Biochemist: The target is a fibronectin type-III domain of human ephrin type-A receptor 4. Where does the antibody Fv sit?

Target: PPSAPLNLISNVNETSVNLEWSSPQNTGGRQDISYNVVCKKCGAGDPSKCRPCGSGVHYTPQQNGLKTTKVSITDLLAHTNYTFEIWAVNGVSKYNPNPDQSVSVTVTTNQA

Starting Fv: VH: QVQLVQSGAEVKKPGASVKVSCKAFGYTFTFHFLHWVRQAPGQGLEWVGWINPYSGSTNYAQKFQGRVTMTRDTSISTAYMELSRLRSDDTAVYYCARGKGTVAGRQYSDYWGQGTMVTVSS VL: DIQMTQSPSSVSASVGDRVTIACRASQSVNTQLNWYQQRPGKAPQLLIYAASTLQSGVPSRFSGSGSGTDFTLTINSLQPEDFATYYCQQTANSRFTFGGGTKLEIK

In silico complex, binder last:
Amino acid sequence: PPSAPLNLISNVNETSVNLEWSSPQNTGGRQDISYNVVCKKCGAGDPSKCRPCGSGVHYTPQQNGLKTTKVSITDLLAHTNYTFEIWAVNGVSKYNPNPDQSVSVTVTTNQA
Amino acid sequence: QVQLVQSGAEVKKPGASVKVSCKAFGYTFTFHFLHWVRQAPGQGLEWVGWINPYSGSTNYAQKFQGRVTMTRDTSISTAYMELSRLRSDDTAVYYCARGKGTVAGRQYSDYWGQGTMVTVSS
Amino acid sequence: DIQMTQSPSSVSASVGDRVTIACRASQSVNTQLNWYQQRPGKAPQLLIYAASTLQSGVPSRFSGSGSGTDFTLTINSLQPEDFATYYCQQTANSRFTFGGGTKLEIK
């Protein structure tokens, strides 16, 4: 399975976040690498208090099965903490998730 | 050993362009963003921009939009910063720096090049 | 862009003193804040990343604290090699910015 994506950089706006990363150090020698994006809101930085961001959040080009190392995430709330995870996956690893296959970032969207 | 080695000092006239190189050693070049930071004599650090060597994607500070171009050649693990329409206030030491991220997305620059002095004078 | 304001711009201190340097962001950067040391004539060196994590090899007399908009670098028991300029840097958005620097001078 692939290792975690590298060097996640966020570009944070009022109601959107752009994410960009680098490919995993270990791809398993496969060209079928893709990426899934997980969006969470976590209270007080406590992992046990995380909730999904909900269906109102939009992802360009898509949330899952990304073939590129960029995503634009829109329709977020202003002045709100979000945690984004980027998971590197291939056909096999989608059935055997490994926490060491993701990188995350917690950001605060800008004020209105 | 991680090392960033930059090209030598340049003296340019106003209106000219300069291209500074930064060659990476000791790590896989495409796994890390590369940043360019400049420092005018007696002044603080000023971020110029970054390049993602994997994709070639770039991001520039607003004051340099339209005048700076960052490129890379992955076959020789080298990044370039070109600054055009030079002015005397572009006189500075230009550094490249390796970006590194934690699994929690915290970015920092752990290795820096030695700096390249660019002097713009009439 | 996120503006980073450092204070003071310079400070004079003696070997053995405790020094604090403040960094304030124009909007929240969470803990995406770094501290760099620059000795005269040298490239900057990373001291602290993620607001409070010491880079490997950095002496324990350096510490960082804060989150959100207000951050502090503390140097306990100042040594001769600590006379340098210190910069904070935010990485909360893709256009990273530095504070204006704080020059620490021998008194």

Structural biologist: It is modelled against the target strands containing I9, E20 and S104, and their neighbouring loops. Numbering runs sequentially along each chain. All structures here are computed, and outcomes reflect predicted interface scores, not measured affinities.

Biochemist: How does a candidate with heavy-chain F31K, Y54E and Q107N fare?

Structural biologist: It ranks far higher and becomes the parent sequence. In CDR-H1, lysine keeps phenylalanine's contact with target L6 and adds hydrogen bonds to target S23 and P24. In CDR-H2, glutamate hydrogen-bonds to that serine, where tyrosine only packed. The shorter CDR-H3 asparagine still reaches target L8's backbone. Polar partners seem to suit these loops, though no change earns individual credit.

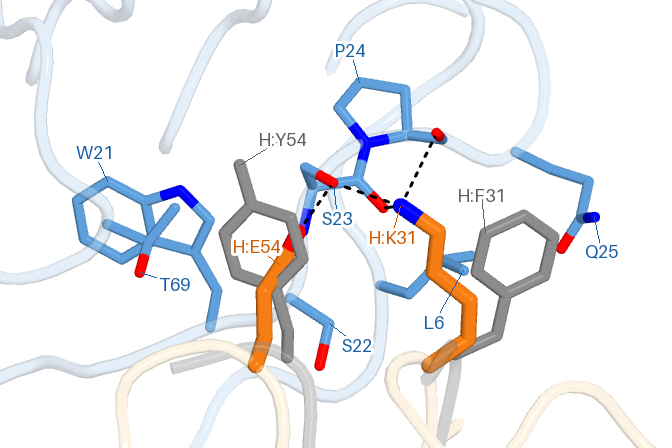
Heavy-chain F31K and Y54E, old side chains gray and new orange, near target L6, S23 and P24 in blue. Only one of the repeated predictions is pictured each time, with dashes for its possible hydrogen bonds; the text goes by what most predictions agree on, which may be fewer bonds.

Biochemist: What about heavy-chain G99L?

Structural biologist: Predicted affinity rises, and the change is kept. Glycine only grazes target N7, whereas leucine's backbone hydrogen-bonds to it, as do heavy-chain F33 and N107 now. Leucine may help by restricting CDR-H3's flexibility.

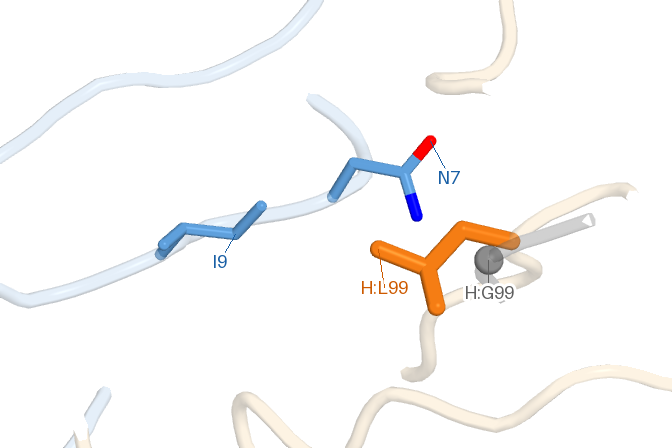
Heavy-chain G99L beside target N7 and I9.

Biochemist: And heavy-chain K100D with light-chain Q32Y?

Structural biologist: That candidate ranks lower than the parent sequence. The CDR-L1 tyrosine engages target V105 and T106, which glutamine hardly reaches. Aspartate, like lysine, only brushes target N7, but CDR-H3 loses its backbone pairing with target S104, perhaps outweighing that gain.

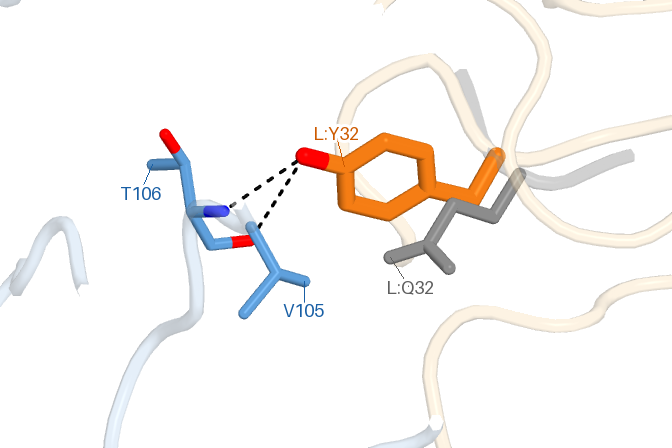
Light-chain Q32Y with target V105 and T106.

Biochemist: Suppose heavy-chain K100D comes with heavy-chain A104T?

Structural biologist: It is inferior by the score. Neither CDR-H3 position makes much contact, before or after. Hydrogen bonds around target N7 and P24 rearrange, without clearly explaining the drop.

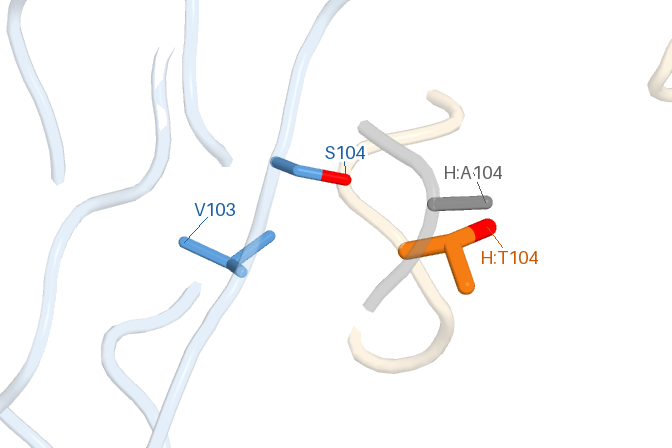
Heavy-chain A104T near target V103 and S104.

Biochemist: What do heavy-chain G56D and light-chain T31N do?

Structural biologist: Predicted affinity falls. Old or new, these CDR-H2 and CDR-L1 residues have no lasting contact with the target. The cost may be indirect, since heavy-chain F33 and N107 lose hydrogen bonds to target N7.

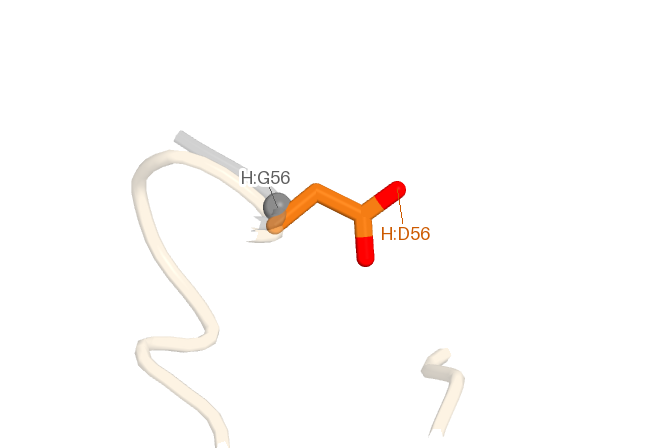
Heavy-chain G56D, with no target residue close enough to draw.

Biochemist: How about heavy-chain S57R and G105N?

Structural biologist: The candidate ranks far lower. Arginine replaces serine's hydrogen bond to target E20 with a salt bridge, but approaches the positively charged target K70. Asparagine packs against the strand around target S104, yet CDR-H3's backbone-to-backbone pairing there disappears. Either repulsion or lost pairing could be responsible.

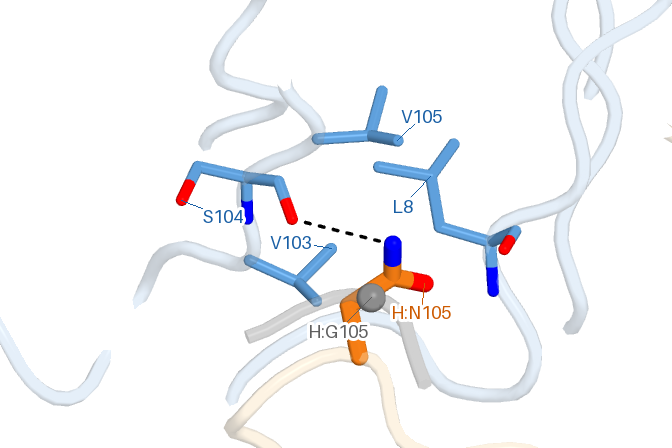
Heavy-chain G105N among target L8, V103, S104 and V105.

Biochemist: And heavy-chain A104T together with light-chain Q32Y?

Structural biologist: This is slightly superior by the score, and both join the parent sequence. Threonine, like alanine, only skims the target. Tyrosine turns glutamine's glancing contact into packing against target V105 and T106, with a hydrogen bond to the latter's backbone. Its ring and hydroxyl plausibly suit that patch, but neither change is tested alone.

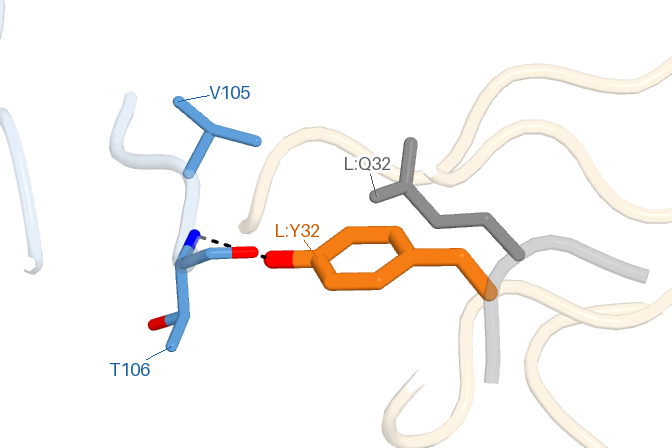
Light-chain Q32Y beside target V105 and T106.

Biochemist: What follows from heavy-chain S55T, K100D and D110A?

Structural biologist: Predicted affinity falls against the updated parent sequence. Threonine loses serine's hydrogen bond to target E20, possibly because branching redirects the hydroxyl. The other two positions make little or no contact either way.

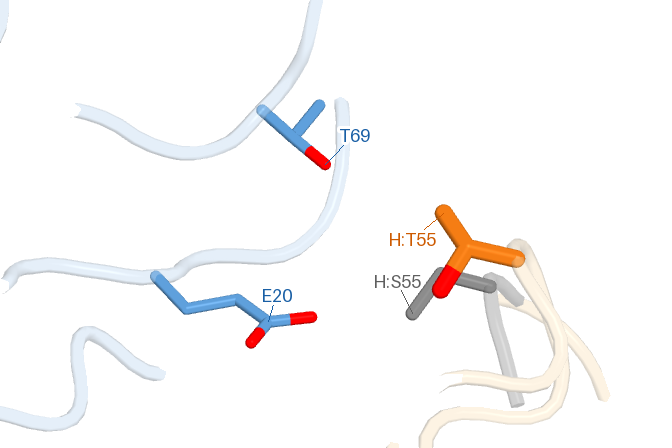
Heavy-chain S55T near target E20 and T69.

Biochemist: Where do heavy-chain N107Q and light-chain Y32N rank?

Structural biologist: Lower. The longer glutamine keeps the hydrogen bond to target L8 but loses the one to target N7. The light-chain asparagine, probably too short, gives up tyrosine's packing and hydrogen bond.

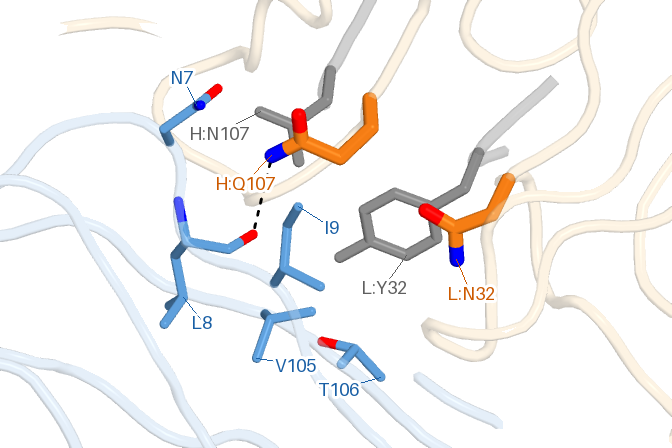
Heavy-chain N107Q and light-chain Y32N with target N7, L8, V105 and T106.

Biochemist: What if light-chain Y32N accompanies heavy-chain G105N?

Structural biologist: Predicted affinity falls sharply. Tyrosine's contacts vanish, while the heavy-chain asparagine rests against target L8 and V105 instead of pairing with target S104. Glycine may permit a backbone shape that larger residues disfavor.

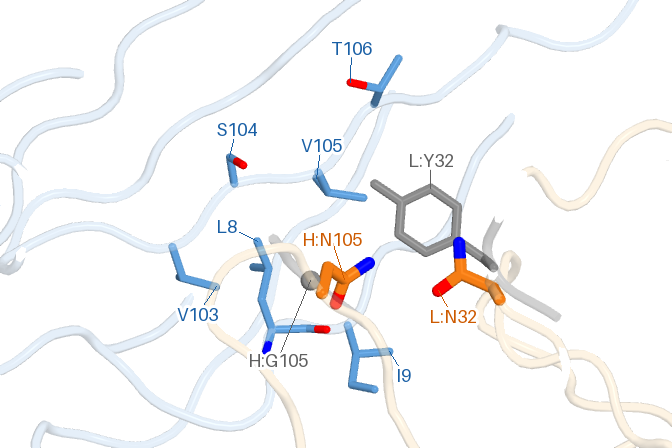
Heavy-chain G105N and light-chain Y32N near target L8, S104, V105 and T106.

Biochemist: And heavy-chain K31Q with W50K?

Structural biologist: The pair is inferior by the score. Glutamine hydrogen-bonds to the backbones of target P24 and Q25, but drops lysine's contacts with target L6 and S23. The new CDR-H2 lysine still meets target I9, though it probably covers that nonpolar side chain less well than tryptophan.

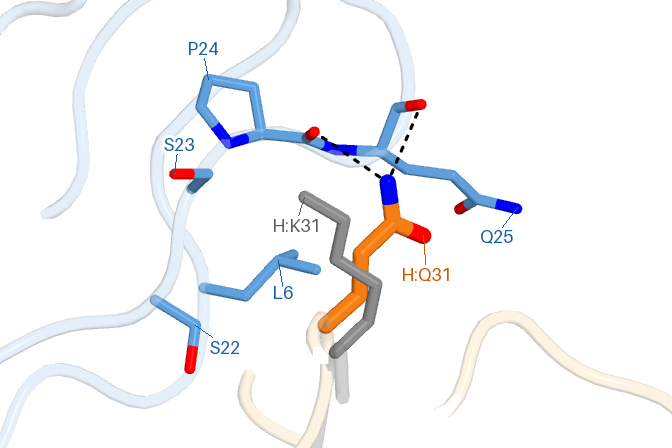
Heavy-chain K31Q alongside target L6, S23, P24 and Q25.

Biochemist: How do heavy-chain V103T and G105L compare?

Structural biologist: They rank far lower. Threonine preserves valine's backbone pairing with target S104, but leucine loses glycine's and scarcely meets the target. That again suggests a need for glycine.

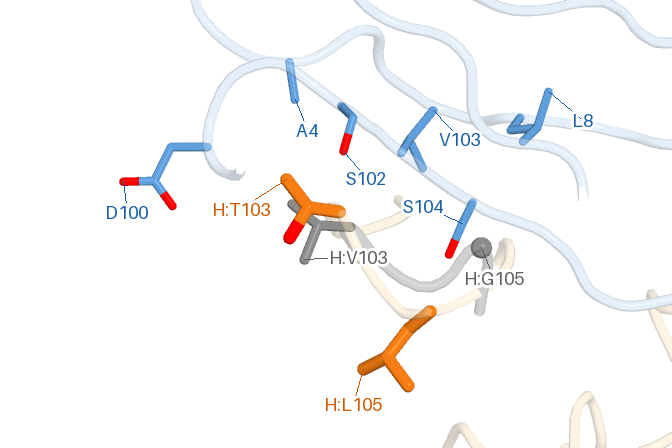
Heavy-chain V103T and G105L near target A4, S102, V103 and S104.

Biochemist: What about heavy-chain T102V, N107Q and D110G?

Structural biologist: This candidate is far inferior by the score. Valine gains packing against target V105 that threonine lacks, but glutamine abandons asparagine's hydrogen bonds to target N7 and L8. Heavy-chain position 110 remains out of contact. Heavy-chain V103 also unpairs from target S104, suggesting that CDR-H3 shifts.

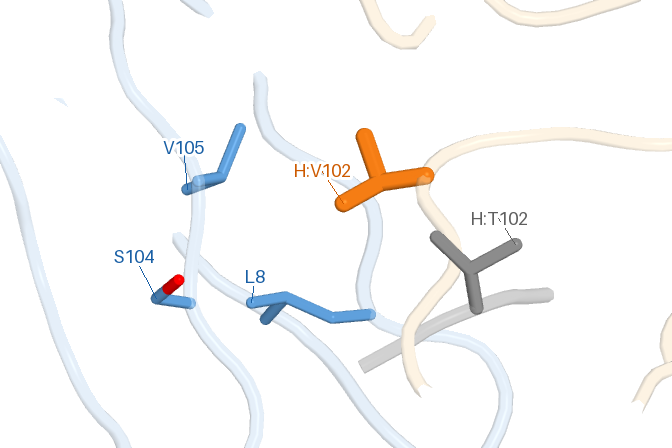
Heavy-chain T102V near target L8, S104 and V105, with the old binder laid onto the new pose.

Biochemist: And heavy-chain F33H and S57D, plus light-chain Y32L?

Structural biologist: The ranking is essentially unchanged, so the parent sequence stays. Histidine keeps phenylalanine's contact with target I9 and hydrogen-bonds to target E20, but leaves target N7. Aspartate trades serine's bond to target E20 for a salt bridge with target K70, while leucine loses tyrosine's close contacts. Gains and losses may cancel.

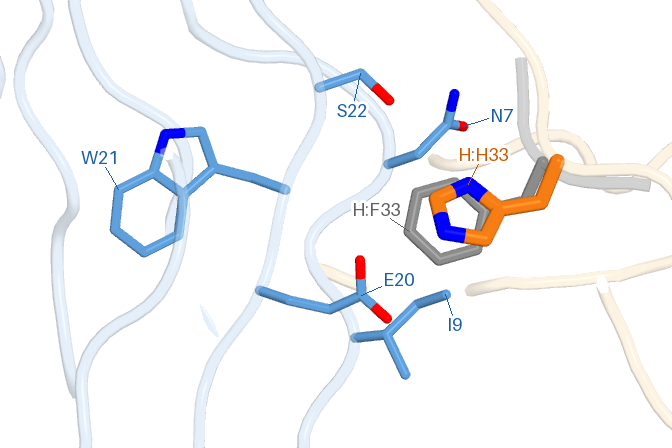
Heavy-chain F33H among target N7, I9 and E20.

Biochemist: What does heavy-chain K100D do alone?

Structural biologist: Predicted affinity falls steeply. Both residues merely graze target N7, yet with aspartate, heavy-chain V103 and G105 unpair from target S104, and heavy-chain N107 loses its bond to target N7. Lysine may therefore support CDR-H3's shape.

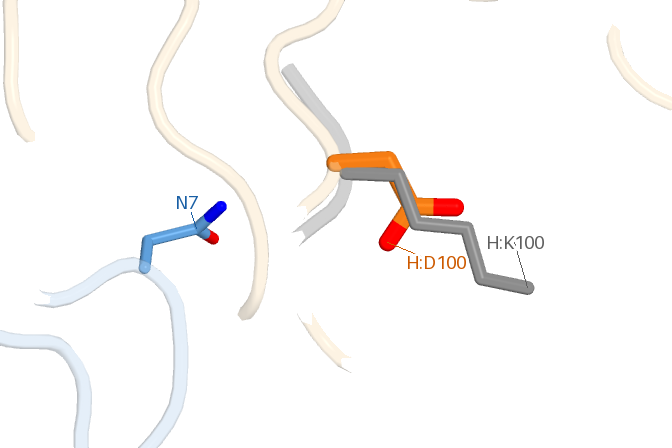
Heavy-chain K100D beside target N7.

Biochemist: Which candidate is best overall?

Structural biologist: The one carrying heavy-chain F31K, Y54E, G99L, A104T and Q107N with light-chain Q32Y. It ranks far higher than the start, and its interface is confidently predicted.

Its sequence: VH: QVQLVQSGAEVKKPGASVKVSCKAFGYTFTKHFLHWVRQAPGQGLEWVGWINPESGSTNYAQKFQGRVTMTRDTSISTAYMELSRLRSDDTAVYYCARLKGTVTGRNYSDYWGQGTMVTVSS VL: DIQMTQSPSSVSASVGDRVTIACRASQSVNTYLNWYQQRPGKAPQLLIYAASTLQSGVPSRFSGSGSGTDFTLTINSLQPEDFATYYCQQTANSRFTFGGGTKLEIK

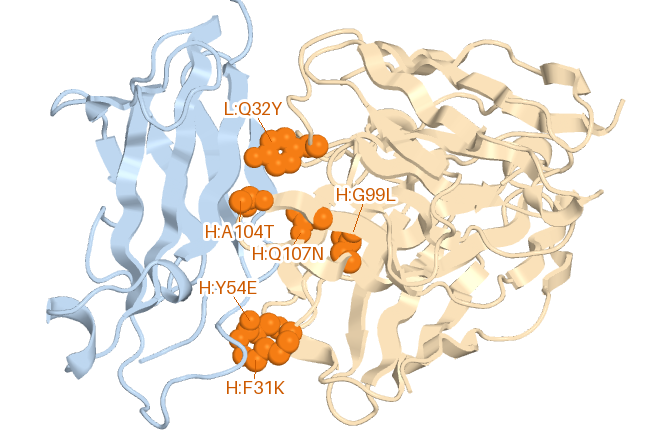
The whole complex, with the target pale blue, the binder pale orange and side chains differing from the start as orange spheres.

Biochemist: So what does this target want from a binder?

Structural biologist: The predictions favor backbone pairing with target S104 through heavy-chain V103 and G105, and hydrogen bonds to target N7 from heavy-chain N107's short amide and the backbones of heavy-chain F33 and L99. They favor aromatic cover for target I9, from heavy-chain F33 and W50 and light-chain F96, with light-chain Y32 against target V105 and T106. Polar partners complete the interface: heavy-chain K31 and E54 at target S23, the small heavy-chain N52, S55 and S57 around target E20, and light-chain residues 92 to 94 hydrogen-bonding along target S10 to V12.

They most clearly disfavor aspartate in place of heavy-chain K100. Replacing heavy-chain G105 with something larger, lengthening heavy-chain N107 or shrinking light-chain Y32 to asparagine also looks costly, although that evidence comes only from combined changes.